Side-chain chemistry in a minibinder against a Clostridium DUF1540 protein

The target was a DUF1540 domain-containing protein from Clostridium, possibly a single domain of it: MAKLNCSVKNCTNNYDSYCCINEIKVVGAQASASEATCCENFQESEDAFTNNIQTPNINLSINCEATNCNHNSNCTCEADYVDINGAWAYECGETKCSSFSCK

The starting design was a minibinder of 88 residues: SHYSEEDEEMFKRKAEMGKVFLRRLMRELGRREGEPYRFNINFLPSKGRFLVEIAVKRPLSEREIREIRRRIQELVGEPVDVEVVVRN

Modelled complex:
């Protein structure tokens, strides 16, 4: 379980930098840098009235395809803190895991 | 993992610092007309550094990127990484 800080404010799952789903997947199996990763679960928020009353998760499970990352163990992230960024993302590929650390 | 109260307080302090830095960036580097830069700044607990994301309307040259990184590092005064993205 990792503490997630997500700056992707226009994701429907984002609430005050927390994620409202309890399991996400970072893709980028051949990533050698953060920019080659992204959050598969990104979903662009609809208009301003997408008011889902969802429980924000301080900690969540992170599956990860980026096996070149030091934090990856058997496609699971073992980092204590994970940062997902992409301030103006309109699609998954414009998000990234900024905690990626290449082996 | 169990949160320490010290960690949570530190993250809150960094978040408040980020708000001050954002206002400073907007004041010193932000556009008034013609050439707006949009800024976003976050403290990254995983790295112990700030991340500044800049949205620009056209690609910047390598020289322009080096200059804006330099100015941001001066204005933030803390360990900071800068990423530039093109958004219209």
């Amino acid at each position: 379980m990792a503490k997630l800080n997500c700056s992707v404010k226009n994701c429907t799952n984002n609430y005050d930098s927390y994620c409202c789903i309890n399991e996400i997947k970072v893709v980028g199996a051949q990533a050698s840098a953060s920019e080659a990763t992204c959050c598969e679960n990104f979903q662009e928020s609809e208009d301003a009235f997408t008011n889902n009353i969802q429980t924000p998760n301080i900690n969540l499970s992170i599956n990860c395809e980026a096996t070149n990352c030091n934090h990856n163990s058997n496609c699971t992230c073992e980092a204590d803190y994970v940062d997902i960024n992409g301030a103006w993302a309109y699609e998954c590929g414009e998000t990234k895991c900024s905690s990626f650390s290449c082996k | 993992s169990h949160y320490s109260e010290e960690d949570e307080e530190m993250f809150k302090r960094k978040a408040e610092m980020g708000k001050v830095f954002l206002r400073r960036l907007m004041r010193e580097l932000g556009r008034r007309e013609g050439e707006p830069y949009r800024f976003n700044i976050n403290f990254l607990p995983s790295k112990g550094r700030f991340l500044v994301e800049i949205a620009v309307k056209r690609p910047l040259s390598e020289r322009e990127i080096r200059e804006i990184r330099r100015r941001i590092q001066e204005l933030v005064g803390e360990p900071v990484d800068v990423e530039v993205v093109v958004r219209n």

The site centered on the target strand Y81 to D83 and the following loop, N85 to Y90. It offered aromatic rings at Y81 and W88, a carboxylate at D83 and exposed loop backbone, with target S7, K9, E94, K96, S98 and S99 nearby. The binder faced it mainly with three strands and a loop. Every structure and effect described here came from a computational prediction, not from a measurement. All mutations were in the binder, each design being made from the best design so far.

The first design, S46E, was predicted to be strongly deleterious. Binder S46, in a loop, had rested against target Y81 and hydrogen-bonded to target D83 and S99, with a backbone bond to D83 as well. The mutant could not be placed reliably, plausibly because glutamate was too long for this spot.

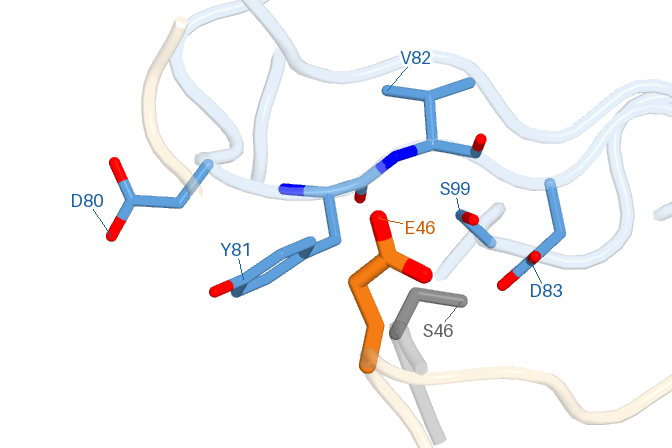
S46E laid onto the earlier pose, with the old side chain gray, the new one orange and target residues, including Y81, D83 and S99, blue. Throughout, dashed lines are the polar contacts of just the one model drawn; the text goes by what most predictions agree on, which may be fewer bonds.

With E53L, the modelled interaction got much weaker. From the binder's second strand, E53 had hydrogen-bonded to the backbone of target G86 and A87 and touched A87 and W88. Leucine's side chain cannot accept hydrogen bonds, which may explain why no dependable complex emerged.

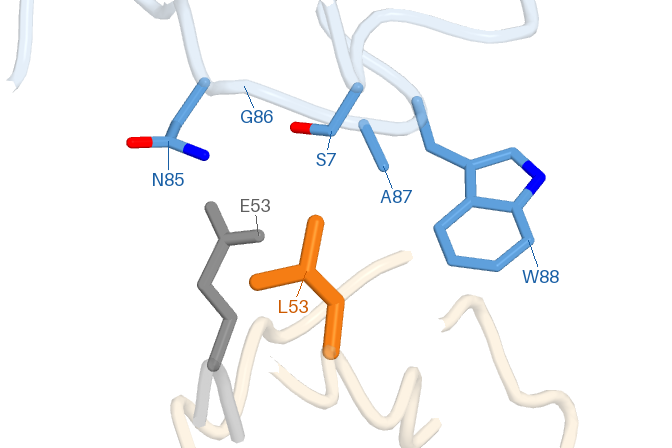
E53L beside target G86, A87 and W88.

Combining L44Y and A55I was computed to be highly unfavorable. Binder L44, on the first strand, had lain against target D83, and binder A55, on the second, against target W88. The binder's position became uncertain. Both mutations added bulk, so either could have crowded the interface.

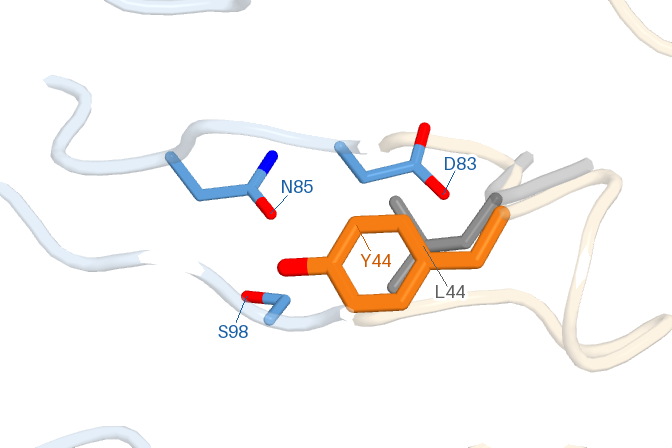
L44Y overlaid on the earlier pose, near target D83, N85 and S98.

A design carrying F11E and L51E was far less likely to bind, by the model. F11, in the binder's first helix, had contacted target Y81, while L51, on its second strand, had contacted target N85. No clear docking remained. Placing charges at hydrophobic contacts was a likely cost, though the two effects could not be separated.

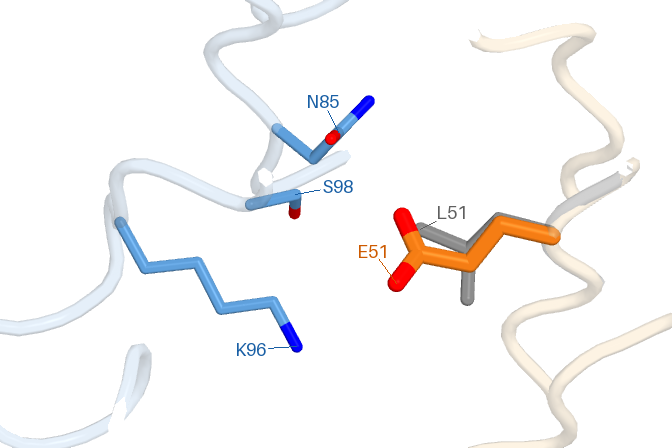
L51E set on the earlier pose, with target N85, K96 and S98.

E53W was expected to hurt badly. Tryptophan offered a broad surface near target W88, but could not accept hydrogen bonds from the target's G86 and A87 backbone as glutamate could. The model found no convincing arrangement, suggesting that extra surface was no substitute for that polar match.

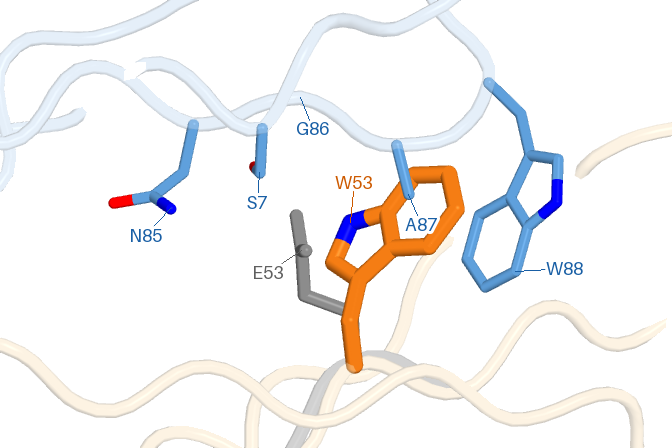
E53W superimposed on the earlier pose, by the target loop from N85 to W88.

P36N together with N40G made the modelled interaction much weaker. Binder P36, in a loop, had no consistent target contact, whereas N40, on the first strand, had touched target A87 and W88. The complex became ill defined. Glycine removes a side chain and tends to loosen strands, but losing the proline's rigidity may also have mattered.

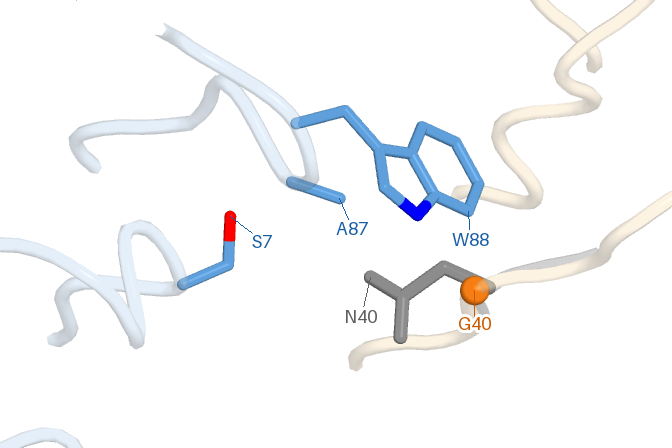
N40G near target S7, A87 and W88.

S46K was computed to be very unfavorable. Serine's hydrogen bonds to target D83 and S99 gave way to an unreliable placement. Lysine might have paired with D83, yet it fared as glutamate had, which pointed to size and hydrogen-bond geometry more than charge.

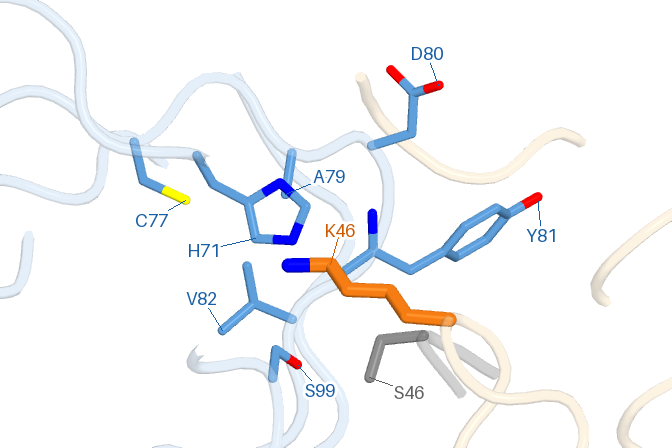
S46K laid onto the earlier pose, among target D80, Y81, V82 and S99.

For A55W, the prediction was strongly deleterious. The binder's small alanine had sat against target W88, and with tryptophan there the model could not settle on a complex. A second large ring probably left too little room for the target's own.

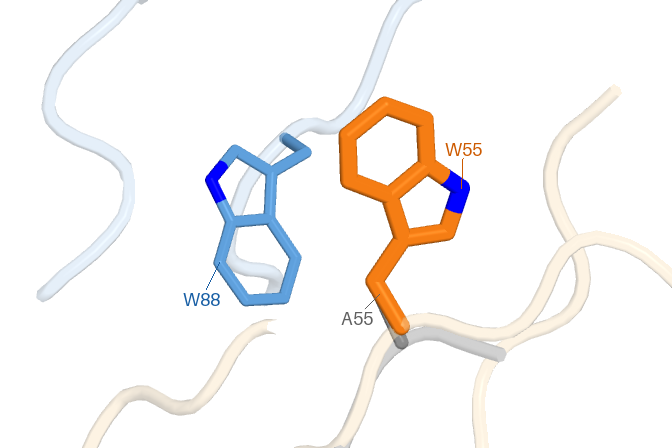
A55W and target W88.

Pairing S46R with I54V left the design far less likely to bind, by the model. Binder I54, on the second strand, had only grazed target W88, while S46 had bonded to target D83 and S99. No trustworthy docking was found. Another long residue at position 46 was the likelier cause, although I54V was not tested alone.

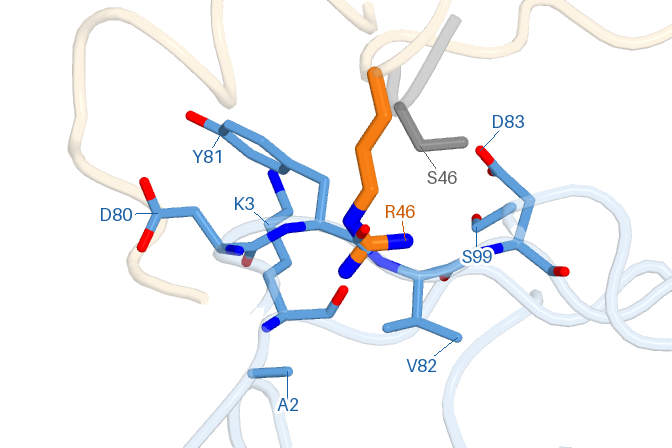
S46R overlaid on the earlier pose, near target Y81, D83 and S99.

R38T with L44H was expected to hurt greatly. On the binder's first strand, R38 had leaned on target W88 and L44 on target D83. Threonine has less reach than arginine, and histidine is more polar than leucine, so either might have left the binder without a clear placement.

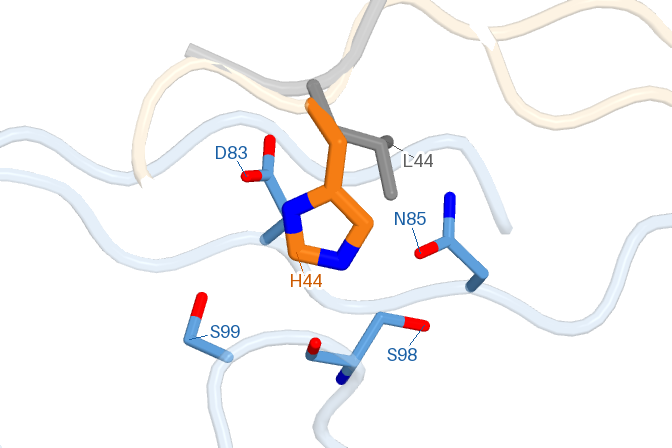
L44H set on the earlier pose, with target D83, N85, S98 and S99.

F21E with E83Q was predicted to be neutral. Position 21, in the binder's first helix, had no lasting target contact before or after. E83, on its third strand, had formed a salt bridge with target K96 while lying close to the like-charged target E35, and Q83 only brushed K96. Losing an attraction and a repulsion together may have balanced out. Elsewhere, binder E53 gained a hydrogen bond to target S7, while binder Y3, F11 and N40 lost contact with target K3, Y81 and A87, respectively. The starting design remained the best design so far.

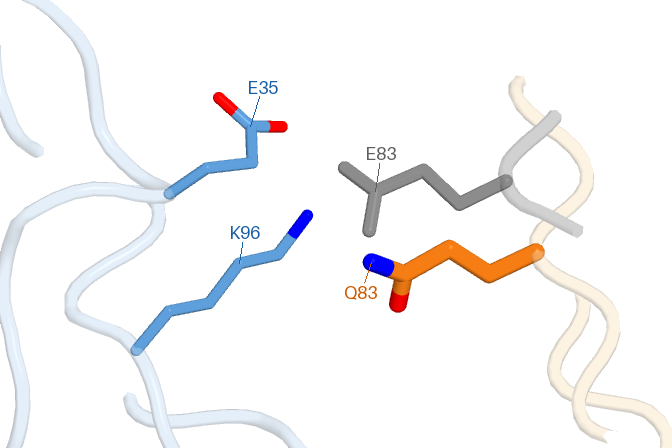
E83Q with target E35 and K96.

With N40D, the modelled interaction got much stronger. Asparagine had touched target A87 and W88, whereas aspartate formed a salt bridge with target K9. The two side chains are nearly the same size, so the new charge pairing was the likely source of the gain. Binder E53 also gained a hydrogen bond to target S7 and lost its contact with W88. Binder Y3 left target K3 for a backbone hydrogen bond to Y81, binder H2 met target D80, and binder F11 lost touch with target Y81. This became the best design so far, and D40 was carried forward.

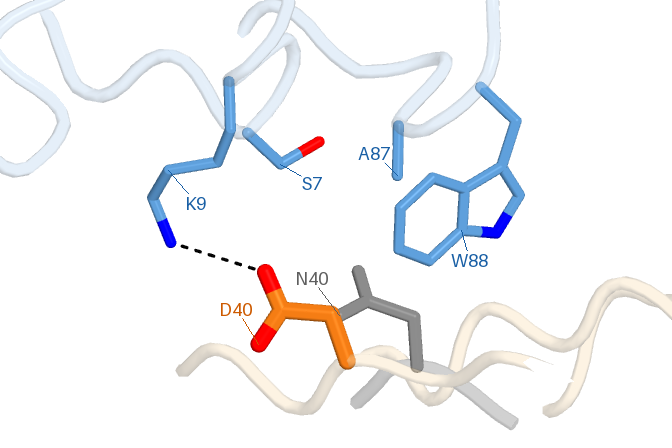
N40D with target S7, K9, A87 and W88.

Adding S46K and I54W was computed to be highly unfavorable. Binder S46 had still been nestled among target Y81, D83 and S99, and binder I54 had only skimmed target W88. The mutant had no reliable placement. S46K alone had done the same earlier, so little could be learned about the tryptophan.

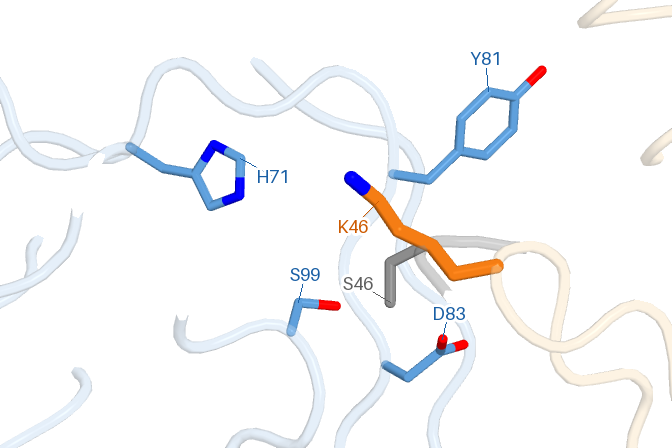
S46K near target H71, Y81, D83 and S99.

E8L with K47L was predicted to be beneficial. E8, in the binder's first helix, had formed a salt bridge with target K3, whereas L8 made no regular contact. At binder loop position 47, leucine lay against target S98 as lysine had, and elsewhere binder H2 lost its contact with target D80. These contacts did not explain the gain, and neither mutation could be credited alone. Both joined N40D in the best design so far.

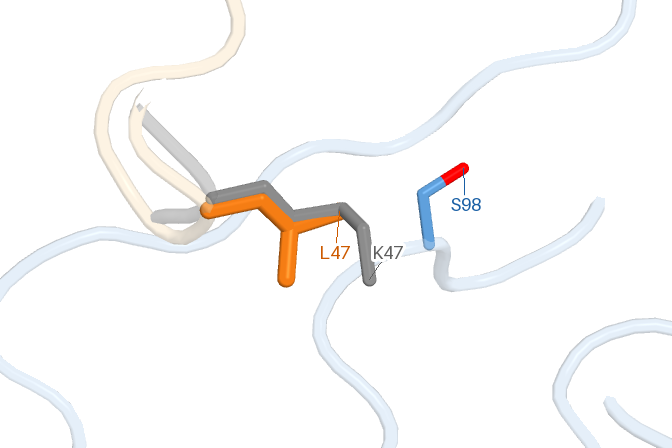
K47L beside target S98.

E53R made the modelled interaction far weaker. Arginine touched target G86, A87 and W88 and kept a hydrogen bond to the A87 backbone, but glutamate's bonds to target S7 and G86 were gone. A new backbone bond from binder F43 to target N5 did not compensate. As with leucine and tryptophan, the missing carboxylate seemed to be the problem.

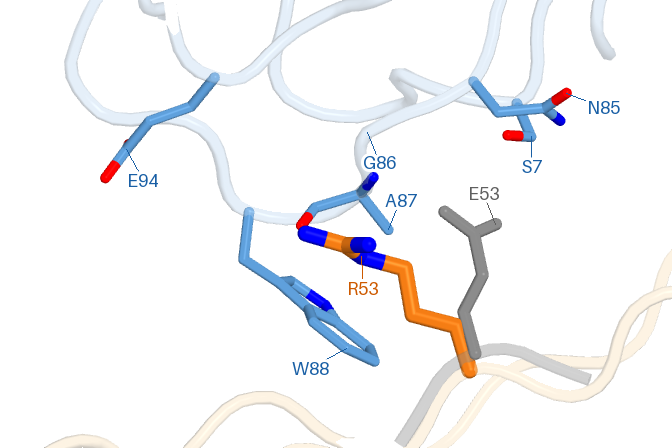
E53R among target S7, G86, A87, W88 and E94.

The design with D40S and L47P was much less likely to bind, by the model. Binder D40 had paired with target K9 and touched W88, and binder L47 had rested on target S98. The docking became doubtful. Serine removed the charge, while proline may have distorted the loop next to binder S46, and either could have been responsible.

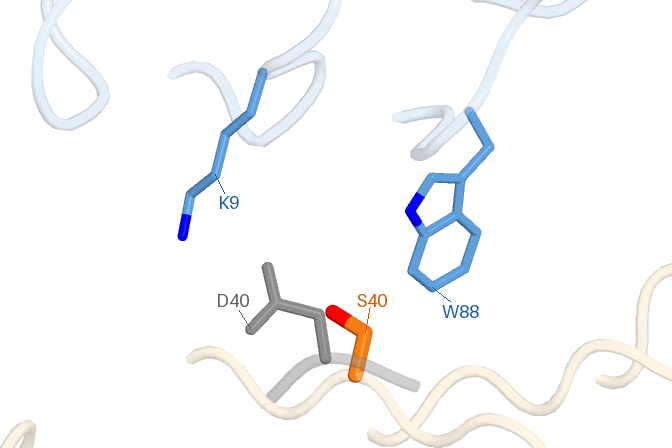
D40S superimposed on the earlier pose, with target K9 and W88.

L44P was expected to hurt severely. Leucine had lain against target D83, and the proline variant yielded no credible complex. Proline lacks a backbone NH and suits strands poorly, so it may have disturbed the binder's first strand besides removing leucine's contact.

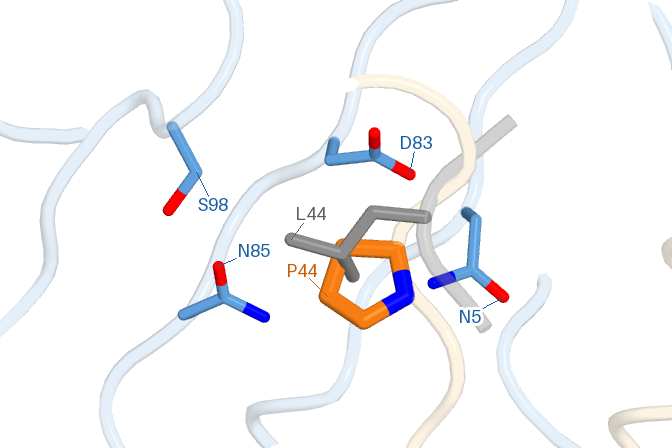
L44P near target N5, D83, N85 and S98.

The best design overall carried E8L, N40D and K47L. Its interface was predicted with confidence, and by the model it was far more likely to bind than the starting design.

Its sequence was: SHYSEEDLEMFKRKAEMGKVFLRRLMRELGRREGEPYRFDINFLPSLGRFLVEIAVKRPLSEREIREIRRRIQELVGEPVDVEVVVRN

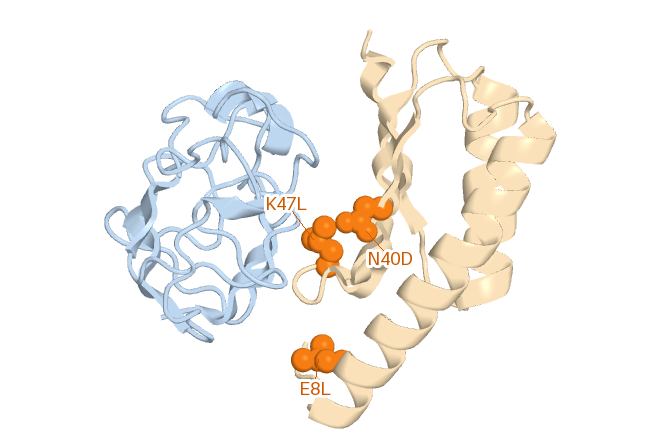
The whole final complex, with the target pale blue, the binder pale orange and the side chains changed by E8L, N40D and K47L as orange spheres.

For this target, the predictions favored a few closely matched polar side chains on the binder. These were an aspartate at 40 to pair with target K9, a small hydrogen-bonding serine at 46 for target D83 and S99, and a glutamate at 53 for target S7 and the G86 and A87 backbone.

Around them, the favored design kept binder R38 and a small A55 against target W88, binder L44 and L51 against target D83 and N85, and binder Y3 and P45 against target Y81. Binder R87 bonded to the target's W88 backbone and E94. Of these binder residues, Y3, P45 and R87 were never varied, and R38 and L51 changed only alongside other mutations, so their requirements were less certain. Leucines at binder positions 8 and 47 were favored as a pair.

The predictions argued against long side chains of either charge at binder position 46, hydrophobic or positive ones at 53, a large ring at 55 and proline at 44.